The starting design was a minibinder of 68 residues, modelled with two helices lying against a molybdopterin converting factor small subunit from Barrientosiimonas. Its first helix ran from the target's C-terminal tail across the face of its strands, while the second met a neighbouring strand and loop before reaching the same tail. Every statement about binding here derives from a computed assessment of a predicted structure, and nothing was measured.

Target sequence: MSTPVDVTVRYWAGARAAAGLEQETVRASDTRELRSTLATAHPALEPVLEVASLLLDGRAVRGDEPLSEGVTVEVLPPFAGG

Starting binder sequence: NPKKKAKKIKLIKELIEQIDAFAQLFREAKEQFENGEISDEQFEERLESLTEILEEALKQFLKAMKAV

Folding the sequences together gives this model.
């Protein structure tokens, strides 16, 4: 079990519109918990978070990963196609 | 056809939003590398990650435009 850390979450494109803000600080221990925490805090993000790319300090996430204290997470939605 | 025009405009608007996001993220990676804040390996990894996601976005845009 990973220890929760503070991370900065930045939203882009449609994820920004769905979240209603550009960035926030959130506590989570791994990317799985992060997605769940963000979906609970922003219900409009839930469908976006299922398919969004997460970048951890610019690196794409491959599966579930622990989070490091102070990492910046970018939430990039896929191109929805209309 | 007004509906086809509206669909194309919506797709272009979505692409612009995606391009704006990528432009900012690439700029930040470049600046961090130039300032010595990240290693060569970190820089290359960030470029690879952004490029892969951008390529997929462009593929989906082209596919959607063709379907209109």
């Amino acid at each position: 079990m990973s220890t929760p850390v503070d991370v900065t979450v930045r939203y882009w494109a449609g994820a920004r519109a769905a979240a209603g803000l550009e960035q926030e600080t959130v506590r989570a221990s791994d990317t799985r918990e992060l997605r769940s925490t963000l979906a609970t805090a922003h219900p409009a993000l839930e469908p976006v978070l299922e398919v969004a790319s997460l970048l951890l300090d610019g690196r794409a996430v491959r599966g579930d990963e622990p989070l490091s204290e102070g990492v910046t997470v970018e939430v990039l939605p896929p191109f929805a196609g209309g | 056809n007004p509906k086809k025009k509206a669909k194309k405009i919506k797709l272009i608007k979505e692409l612009i939003e995606q391009i704006d996001a990528f432009a900012q993220l690439f700029r930040e990676a470049k600046e961090q590398f130039e300032n010595g804040e990240i290693s060569d390996e970190q820089f290359e990894e960030r470029l690879e990650s952004l490029t892969e996601i951008l390529e997929e976005a462009l593929k989906q845009f082209l596919k959607a435009m063709k379907a209109v």

On the first helix, Lys10, Leu11 and Glu14 held the target's tail, from Phe79 to Gly82, and Gln18 hydrogen-bonded to the backbone of target Pro77. Further along, binder Ala21, Gln24 and Leu25 gathered around target Trp12, and binder Glu28 paired with target Arg10. On the second helix, Glu45, Arg46 and Ser49 met the target loop from Asp57 to Ala60, Ile53 rested on target Ser53 and Leu55, and Gln60 and Phe61 lay against target Phe79. Each round made one or more substitutions in the running best binder, initially this design, and was judged against it.

The first round, Ser49Asn, gave a design predicted to bind more weakly. Serine had nestled against target Arg59 and Ala60, hydrogen-bonding to the backbone of the latter. The longer asparagine bonded to the backbone of target Gly58 instead and lost touch with Arg59, while the salt bridges from binder Glu45 to target Arg59 and from binder Glu52 to target Arg62 disappeared. In this setting, the exchange seems to have unsettled the loop contacts.

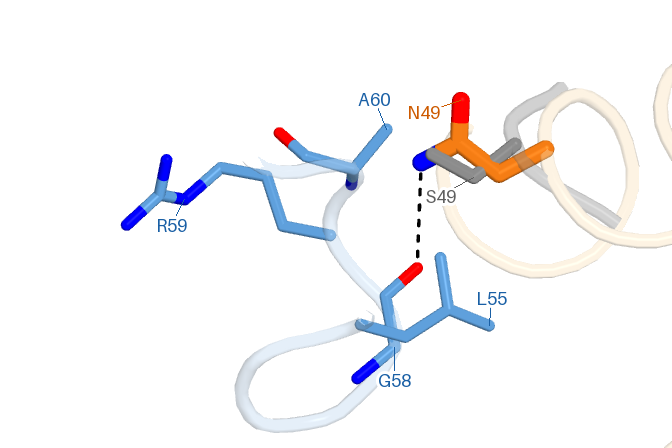
Ser49Asn beside target Leu55, Gly58, Arg59 and Ala60, with the old side chain in gray, the new one in orange and the target's residues in blue. In every panel, a dashed line is a polar contact in that particular model; some don't hold up in repeat predictions, and the text doesn't count them.

Glu44Lys, in the second round, left predicted binding about the same. Neither side chain made steady contact with the target, which probably explains why a charge reversal was tolerated. Binder Gln18 gained a hydrogen bond to the backbone of target Pro78, and the Glu52 bridge to target Arg62 was again lost, suggesting that this bridge mattered little. The starting design remained the running best.

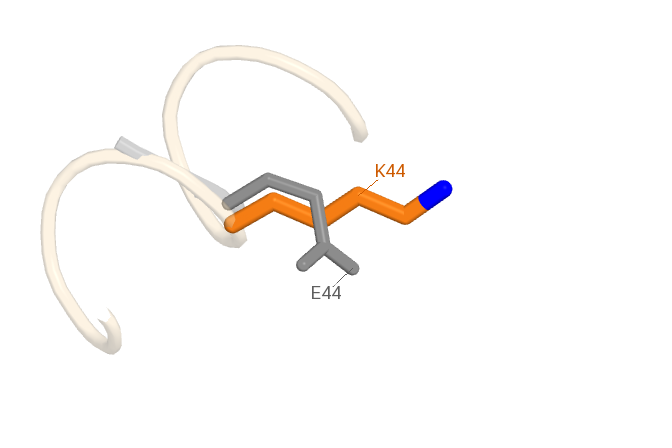
Glu44Lys, with no target residue near enough to be drawn.

The third round combined Leu15Ala, Leu25Lys, Ile53Glu and Gln60Glu, and the variant was predicted to bind far more weakly, with no reliable placement on the target. Leu25 had lain against target Trp12, Glu74 and Leu76, and Ile53 against target Ser53 and Leu55, so charges had entered largely hydrophobic sites. Burying a charge costs it the water that stabilizes it. That is a plausible cause, although the changes at Leu15 and Gln60, both near target Phe79, could have contributed.

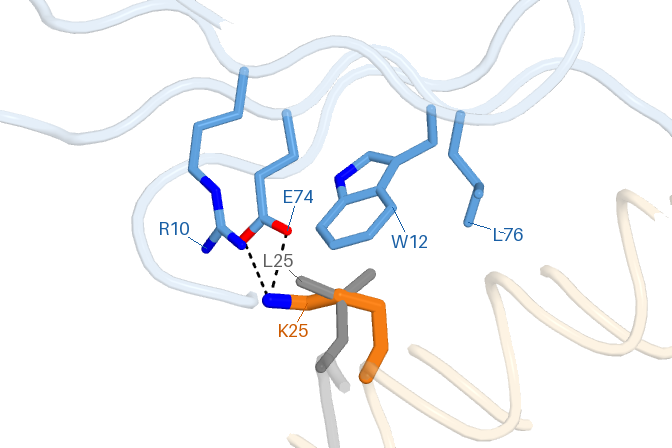
Leu25Lys among target Arg10, Trp12, Glu74 and Leu76.

With Lys66Ala in the fourth round, predicted binding was essentially unchanged. This position near the binder's C-terminus had no lasting contact with the target as either residue, and the substitution was not kept.

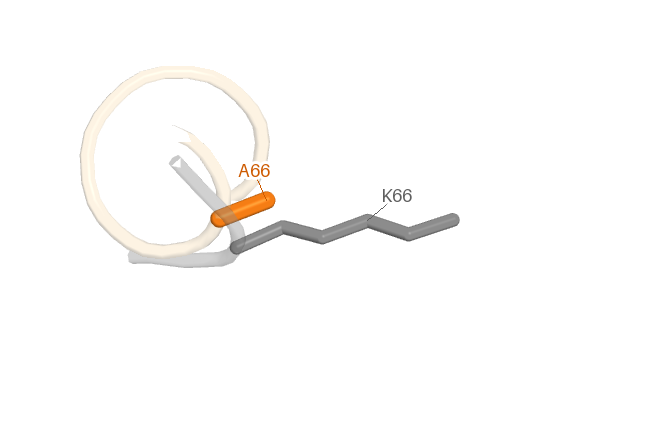
Lys66Ala, with no target residue within drawing distance.

Much weaker binding was predicted for the fifth round's Leu11Asn, Leu25Phe, Ser49Gly and Leu50Ala. The complex could not be modelled with confidence, so only the former contacts offer clues. Leu11 had covered target Phe79 and Gly81, Leu25 had sat beside target Trp12, Ser49 had held the target loop, and Leu50 had grazed target Leu55. Lost hydrophobic surface, crowding by the new ring and a helix loosened by glycine were all possible causes.

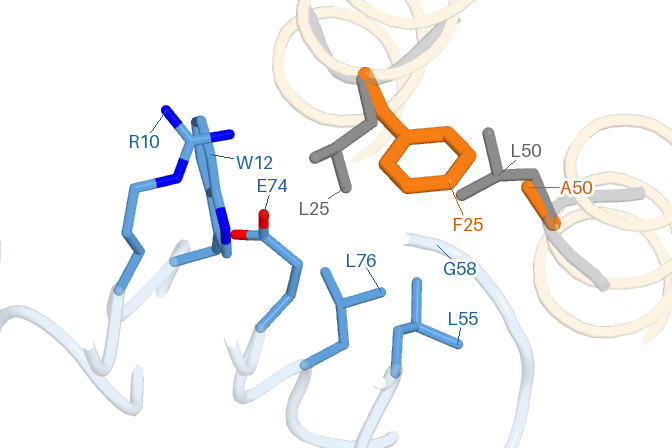
Leu25Phe and Leu50Ala, laid onto the earlier design's pose, with target Arg10, Trp12, Leu55, Gly58, Glu74 and Leu76.

The sixth round introduced Lys10Ile, Glu17Arg, Gln24Arg and Ala57Ile, which together were predicted to bind far more weakly. The original residues had touched target Gly82, Ala13, Trp12 and, faintly, Phe79, respectively, but the variant found no dependable position. The new arginines may have been repelled by a surface already carrying target Arg10 and Arg16, though their effect could not be separated from the rest.

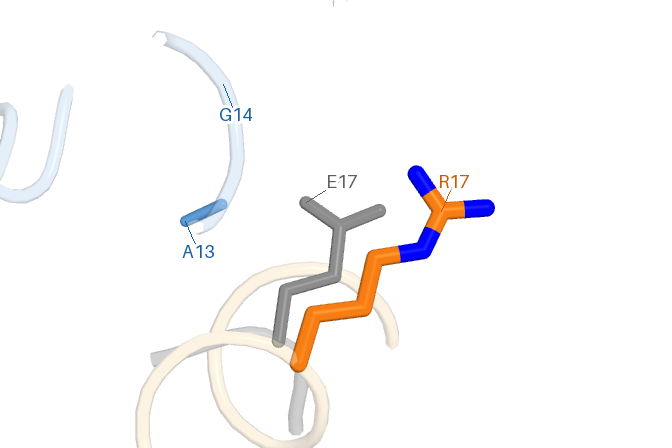
Glu17Arg, laid onto the earlier design's pose, near target Ala13 and Gly14.

Leu25Gln was tested alone in the seventh round, and the design was predicted to bind much more weakly. Leucine's contacts with target Trp12, Glu74 and Leu76 gave way to a complex with no trustworthy arrangement. Glutamine is similar in size but ends in a polar amide, so the site appears to need a nonpolar side chain. Both earlier variants at this position had also fared badly, and the one carrying phenylalanine left open whether shape mattered too.

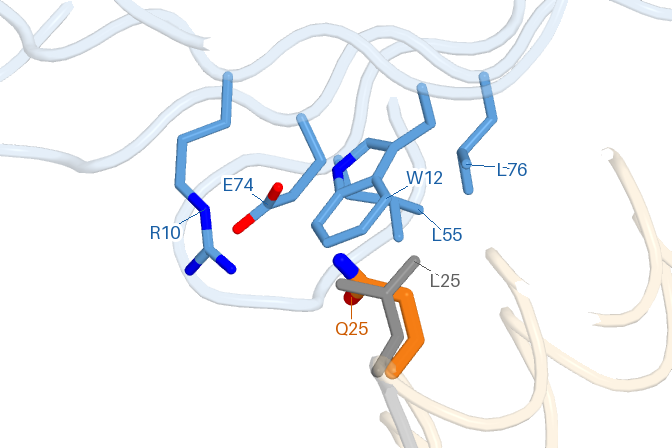
Leu25Gln among target Arg10, Trp12, Leu55, Glu74 and Leu76.

In the eighth round, Glu14Leu was predicted to bind more weakly. Glutamate had lain along target Phe79 and Ala80 and hydrogen-bonded to the backbone of Ala80, Gly81 and Gly82. Leucine kept only the Phe79 contact. A glycine-rich tail offers mostly backbone, whose amide groups suit a carboxylate, and a new bond from binder Gln60 to the backbone of target Phe79 apparently could not compensate.

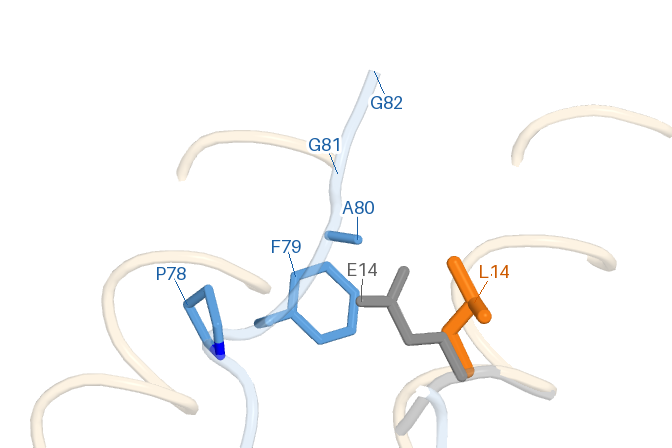
Glu14Leu beside the target's tail, from Pro78 to Gly82.

The ninth round made Gln18His, and the design was predicted to bind more tightly. Glutamine had offered a hydrogen bond to the backbone of target Pro77, whereas histidine settled against target Ala13, Pro77, Pro78 and Phe79. Its flat ring presumably filled this nook of prolines and other nonpolar residues better than a flexible amide. This design became the running best.

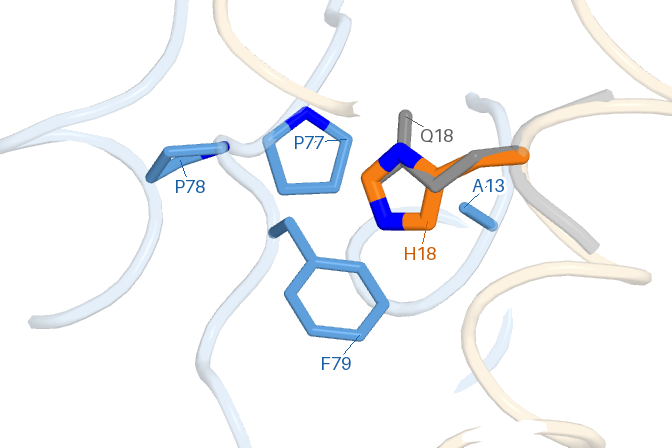
Gln18His among target Ala13, Pro77, Pro78 and Phe79.

Leu11Tyr, Glu14Phe, Ala21Val and Arg46Thr made up the tenth round, for which far weaker binding was predicted. Both new rings touched target Phe79, but the hold on the tail from Ala80 to Gly82 vanished. Val21 still met target Trp12, while Thr46 kept target Gly58 and lost arginine's bond to the backbone of target Asp57. Binder His18 traded some packing for backbone hydrogen bonds. The release of the tail echoed Glu14Leu and was probably part of the cost.

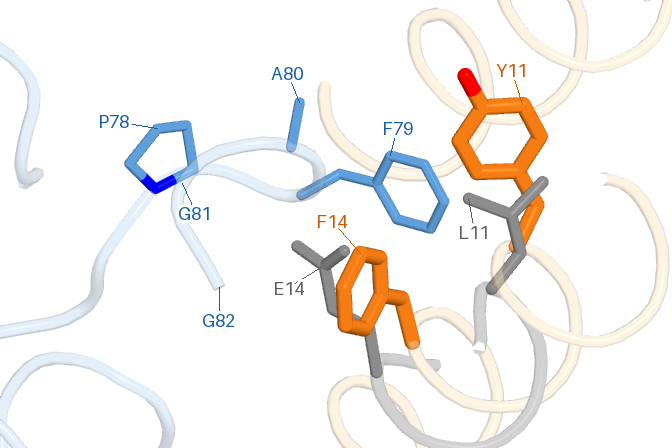
Glu14Phe and Leu11Tyr beside the target's tail, from Pro78 to Gly82.

The eleventh round, Phe26Tyr, made no appreciable difference to predicted binding. Neither ring engaged the target steadily, so the added hydroxyl had no evident partner there, and phenylalanine was retained.

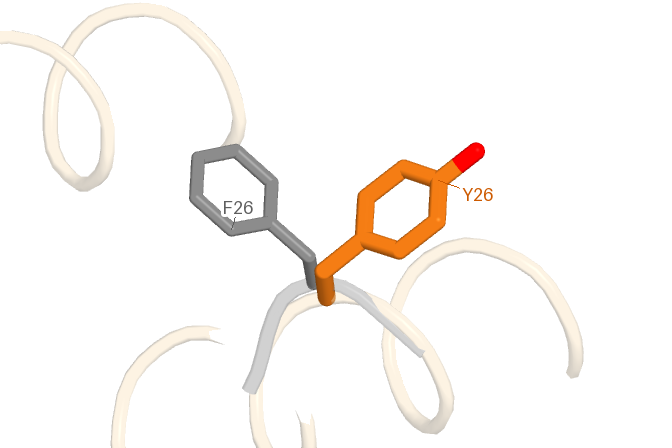
Phe26Tyr, with no target residue close enough to appear.

For the twelfth round, Glu14Asp, Glu45Asp, Arg46Asn and Gln60Glu were combined, and the result was predicted to bind more weakly. Asp14 touched target Phe79 but made none of glutamate's bonds to the tail. Asp45 lost target Arg59, Asn46 lost target Asp57, and Glu60 stayed against target Phe79. Binder His18 also gave up packing on the target prolines for a backbone bond. Both aspartates preserved the charge while shortening the side chain, which suggests that reach mattered, though no substitution was isolated.

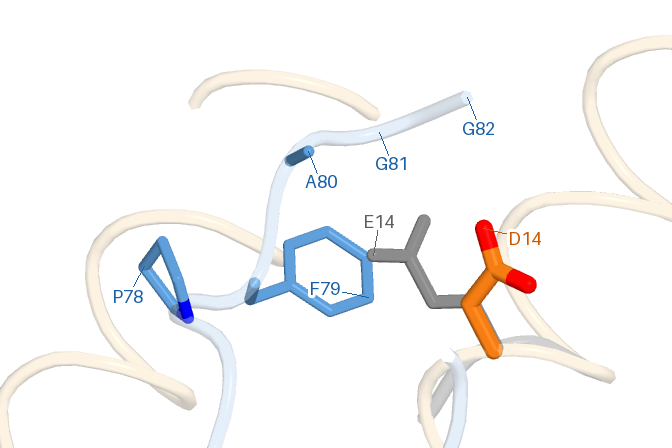
Glu14Asp beside target Pro78, Phe79, Ala80, Gly81 and Gly82.

Predicted binding held level with Phe22Tyr in the thirteenth round. Either ring only brushed target Leu76, and the loss of contact between binder Ile53 and target Ser53 had no evident cost. The running best was unchanged.

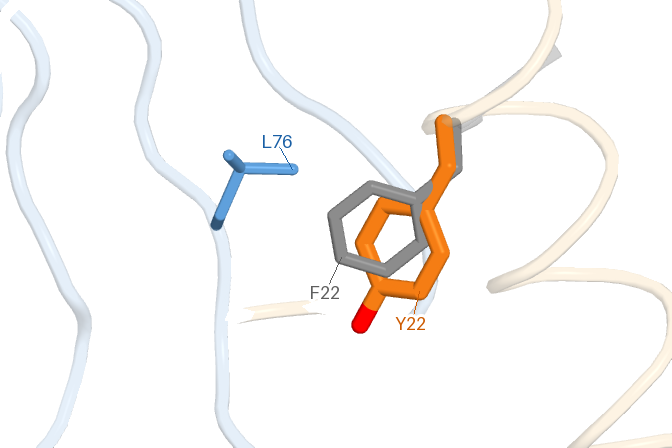
Phe22Tyr near target Leu76.

In the fourteenth round, Ala57Val produced a design predicted to bind more tightly. Alanine had scarcely reached target Phe79, whereas valine sat firmly against it, and its extra methyl groups probably closed a small hydrophobic gap. Binder Phe22 also came to rest on target Leu76, although binder His18 lost target Pro78. Valine joined histidine in the running best.

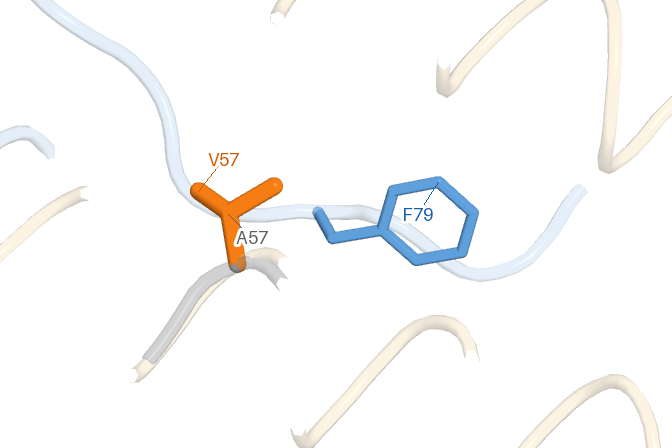
Ala57Val next to target Phe79.

The fifteenth round brought together Ala21Asp, Phe22Tyr, Gln32Lys and Ser49Asn, and this variant was predicted to bind more tightly. Asp21 kept alanine's contact with target Trp12 and added a hydrogen bond to the backbone of target Ala13 and a salt bridge with target Arg16, which binder Glu17 now also engaged. Asn49 exchanged target Arg59 and Ala60 for contact with Leu55 and a bond to the Gly58 backbone. Binder Leu50 and Ile53 gained packing on target Leu55 and Leu76, respectively. Tyr22 only skimmed target Leu76, and Lys32 had no steady contact.

Asp21 was an attractive explanation, since Phe22Tyr alone had been neutral and Ser49Asn alone unfavorable. It was never tested singly, however, and asparagine may have behaved differently in this background. All four substitutions were carried forward.

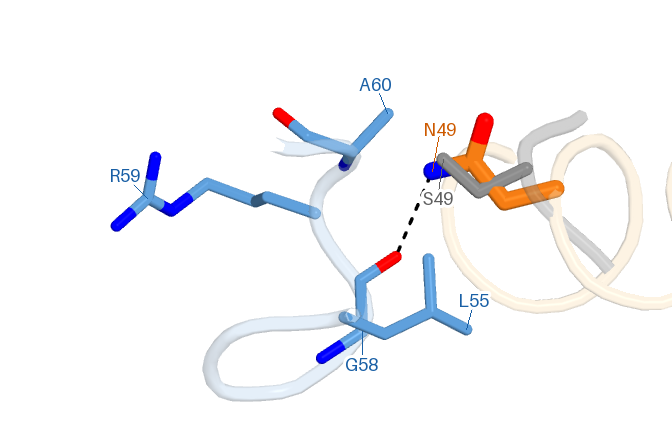
Ser49Asn with target Leu55, Gly58, Arg59 and Ala60.

His18Lys, Glu45Ser, Asn49Val and Gln60Val followed in the sixteenth round and were predicted to bind far more weakly. No convincing complex emerged. The substitutions removed the ring lying on target Ala13 and Phe79, the glutamate against target Arg59, the amide bonded to target Gly58 and a further partner of Phe79. A charged lysine may have suited the histidine's nook poorly, but the loss could not be assigned to it alone.

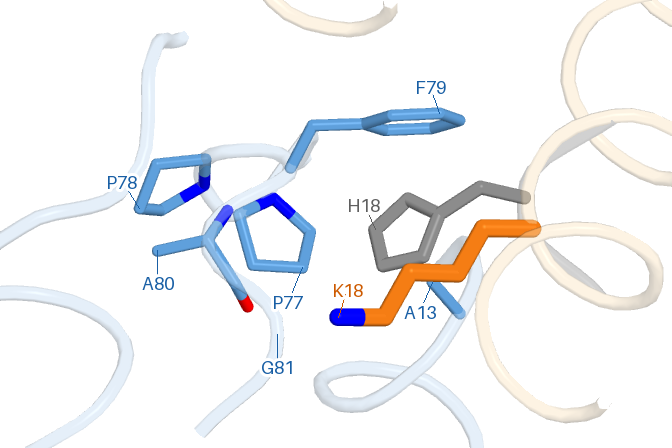
His18Lys with target Ala13 and the stretch from Pro77 to Gly81.

Val57Trp, in the seventeenth round, was predicted to bind more weakly. Tryptophan touched target Pro78 and Phe79, as valine did in the running best, and binder Tyr22 and Ala64 gained contacts. However, binder His18 lost target Ala13 and Phe79, and binder Glu17 lost its packing on Ala13. The large indole seems to have overfilled the space and displaced the first helix's contacts.

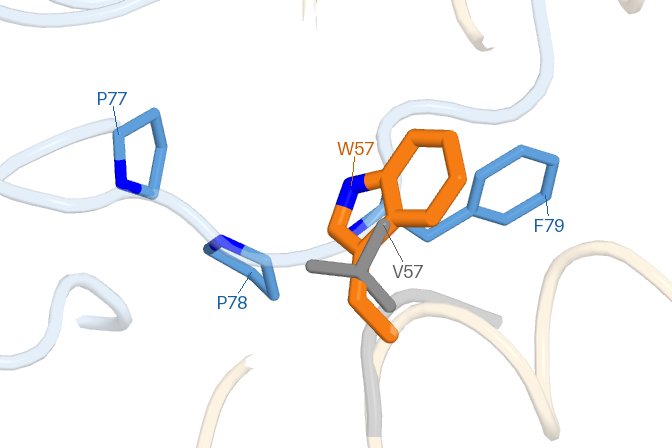
Val57Trp against target Pro77, Pro78 and Phe79.

The eighteenth round comprised Glu17Val, Tyr22His, Lys30Ala and Val57Ile, and predicted binding stayed about where it was. Ile57 preserved the contacts with target Pro78 and Phe79, so isoleucine alone was unlikely to explain the sixth round. Val17 kept target Ala13 but could not pair with Arg16, His22 remained marginal to target Leu76, and position 30 stayed clear of the interface. Binder Leu50 lost target Leu55. Either these losses were minor or the changes offset one another, and none was adopted.

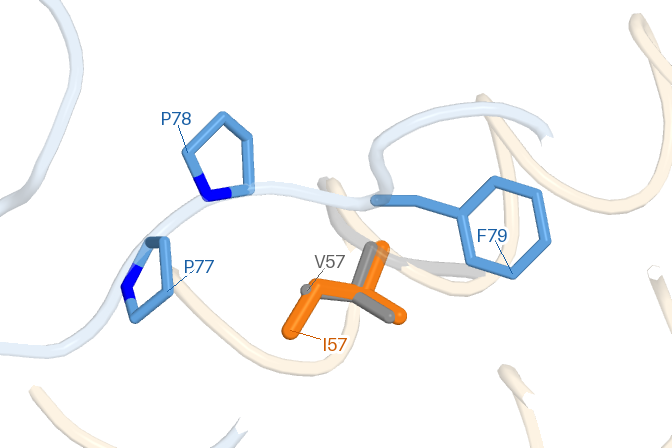
Val57Ile against target Pro77, Pro78 and Phe79.

Lys10Pro, His18Arg, Gln24Met and Val57Phe, made in the nineteenth round, gave a design predicted to bind more weakly. Pro10 and Met24 retained contact with target Gly82 and Trp12, respectively. Arg18 replaced histidine's packing with a bond to the backbone of target Pro77, much as the original glutamine had made, and Phe57 kept target Phe79 but lost Pro78. Binder Ala64 reached target Phe79, while binder Leu25 lost target Glu74. Poorer fit around the tail was a likely cause, though proline may also have strained the helix.

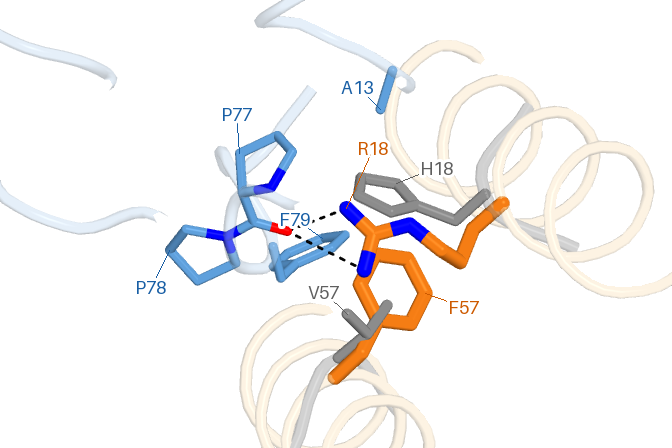
His18Arg and Val57Phe with target Ala13, Pro77, Pro78 and Phe79.

The best design overall was that of the fifteenth round, carrying Gln18His, Ala21Asp, Phe22Tyr, Gln32Lys, Ser49Asn and Ala57Val. It was predicted to bind far more tightly than the starting design, and its interface was modelled with confidence.

Final binder sequence: NPKKKAKKIKLIKELIEHIDDYAQLFREAKEKFENGEISDEQFEERLENLTEILEEVLKQFLKAMKAV

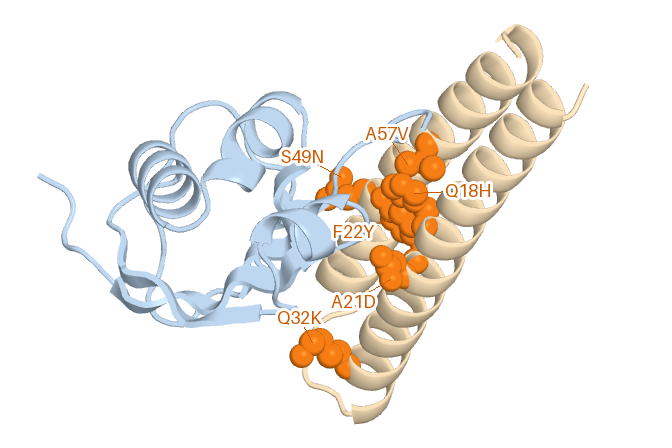
The whole final complex, with the target in pale blue, the binder in pale orange and the side chains that differ from the start as orange spheres.

Against this target, the predictions favored a binder that covered the hydrophobic strand surface while holding the tail. Single substitutions supported leucine at binder position 25, against target Trp12 and Leu76, and glutamate at 14, where it could reach the tail's backbone. They also supported histidine at 18 and valine at 57, both against target Phe79, with isoleucine apparently tolerated at 57. Evidence from combined substitutions pointed less firmly to aspartate at 21 facing target Arg16, aliphatic residues at 11 and 53, and long side chains at 45 and 46 along the target loop. The preference at 49 appeared to depend on context, while 26, 44 and 66 offered no predicted gain. The changes to avoid were a polar residue at 25, a nonpolar or probably a shorter one at 14, a large aromatic at 57 and, more tentatively, lysine or arginine at 18.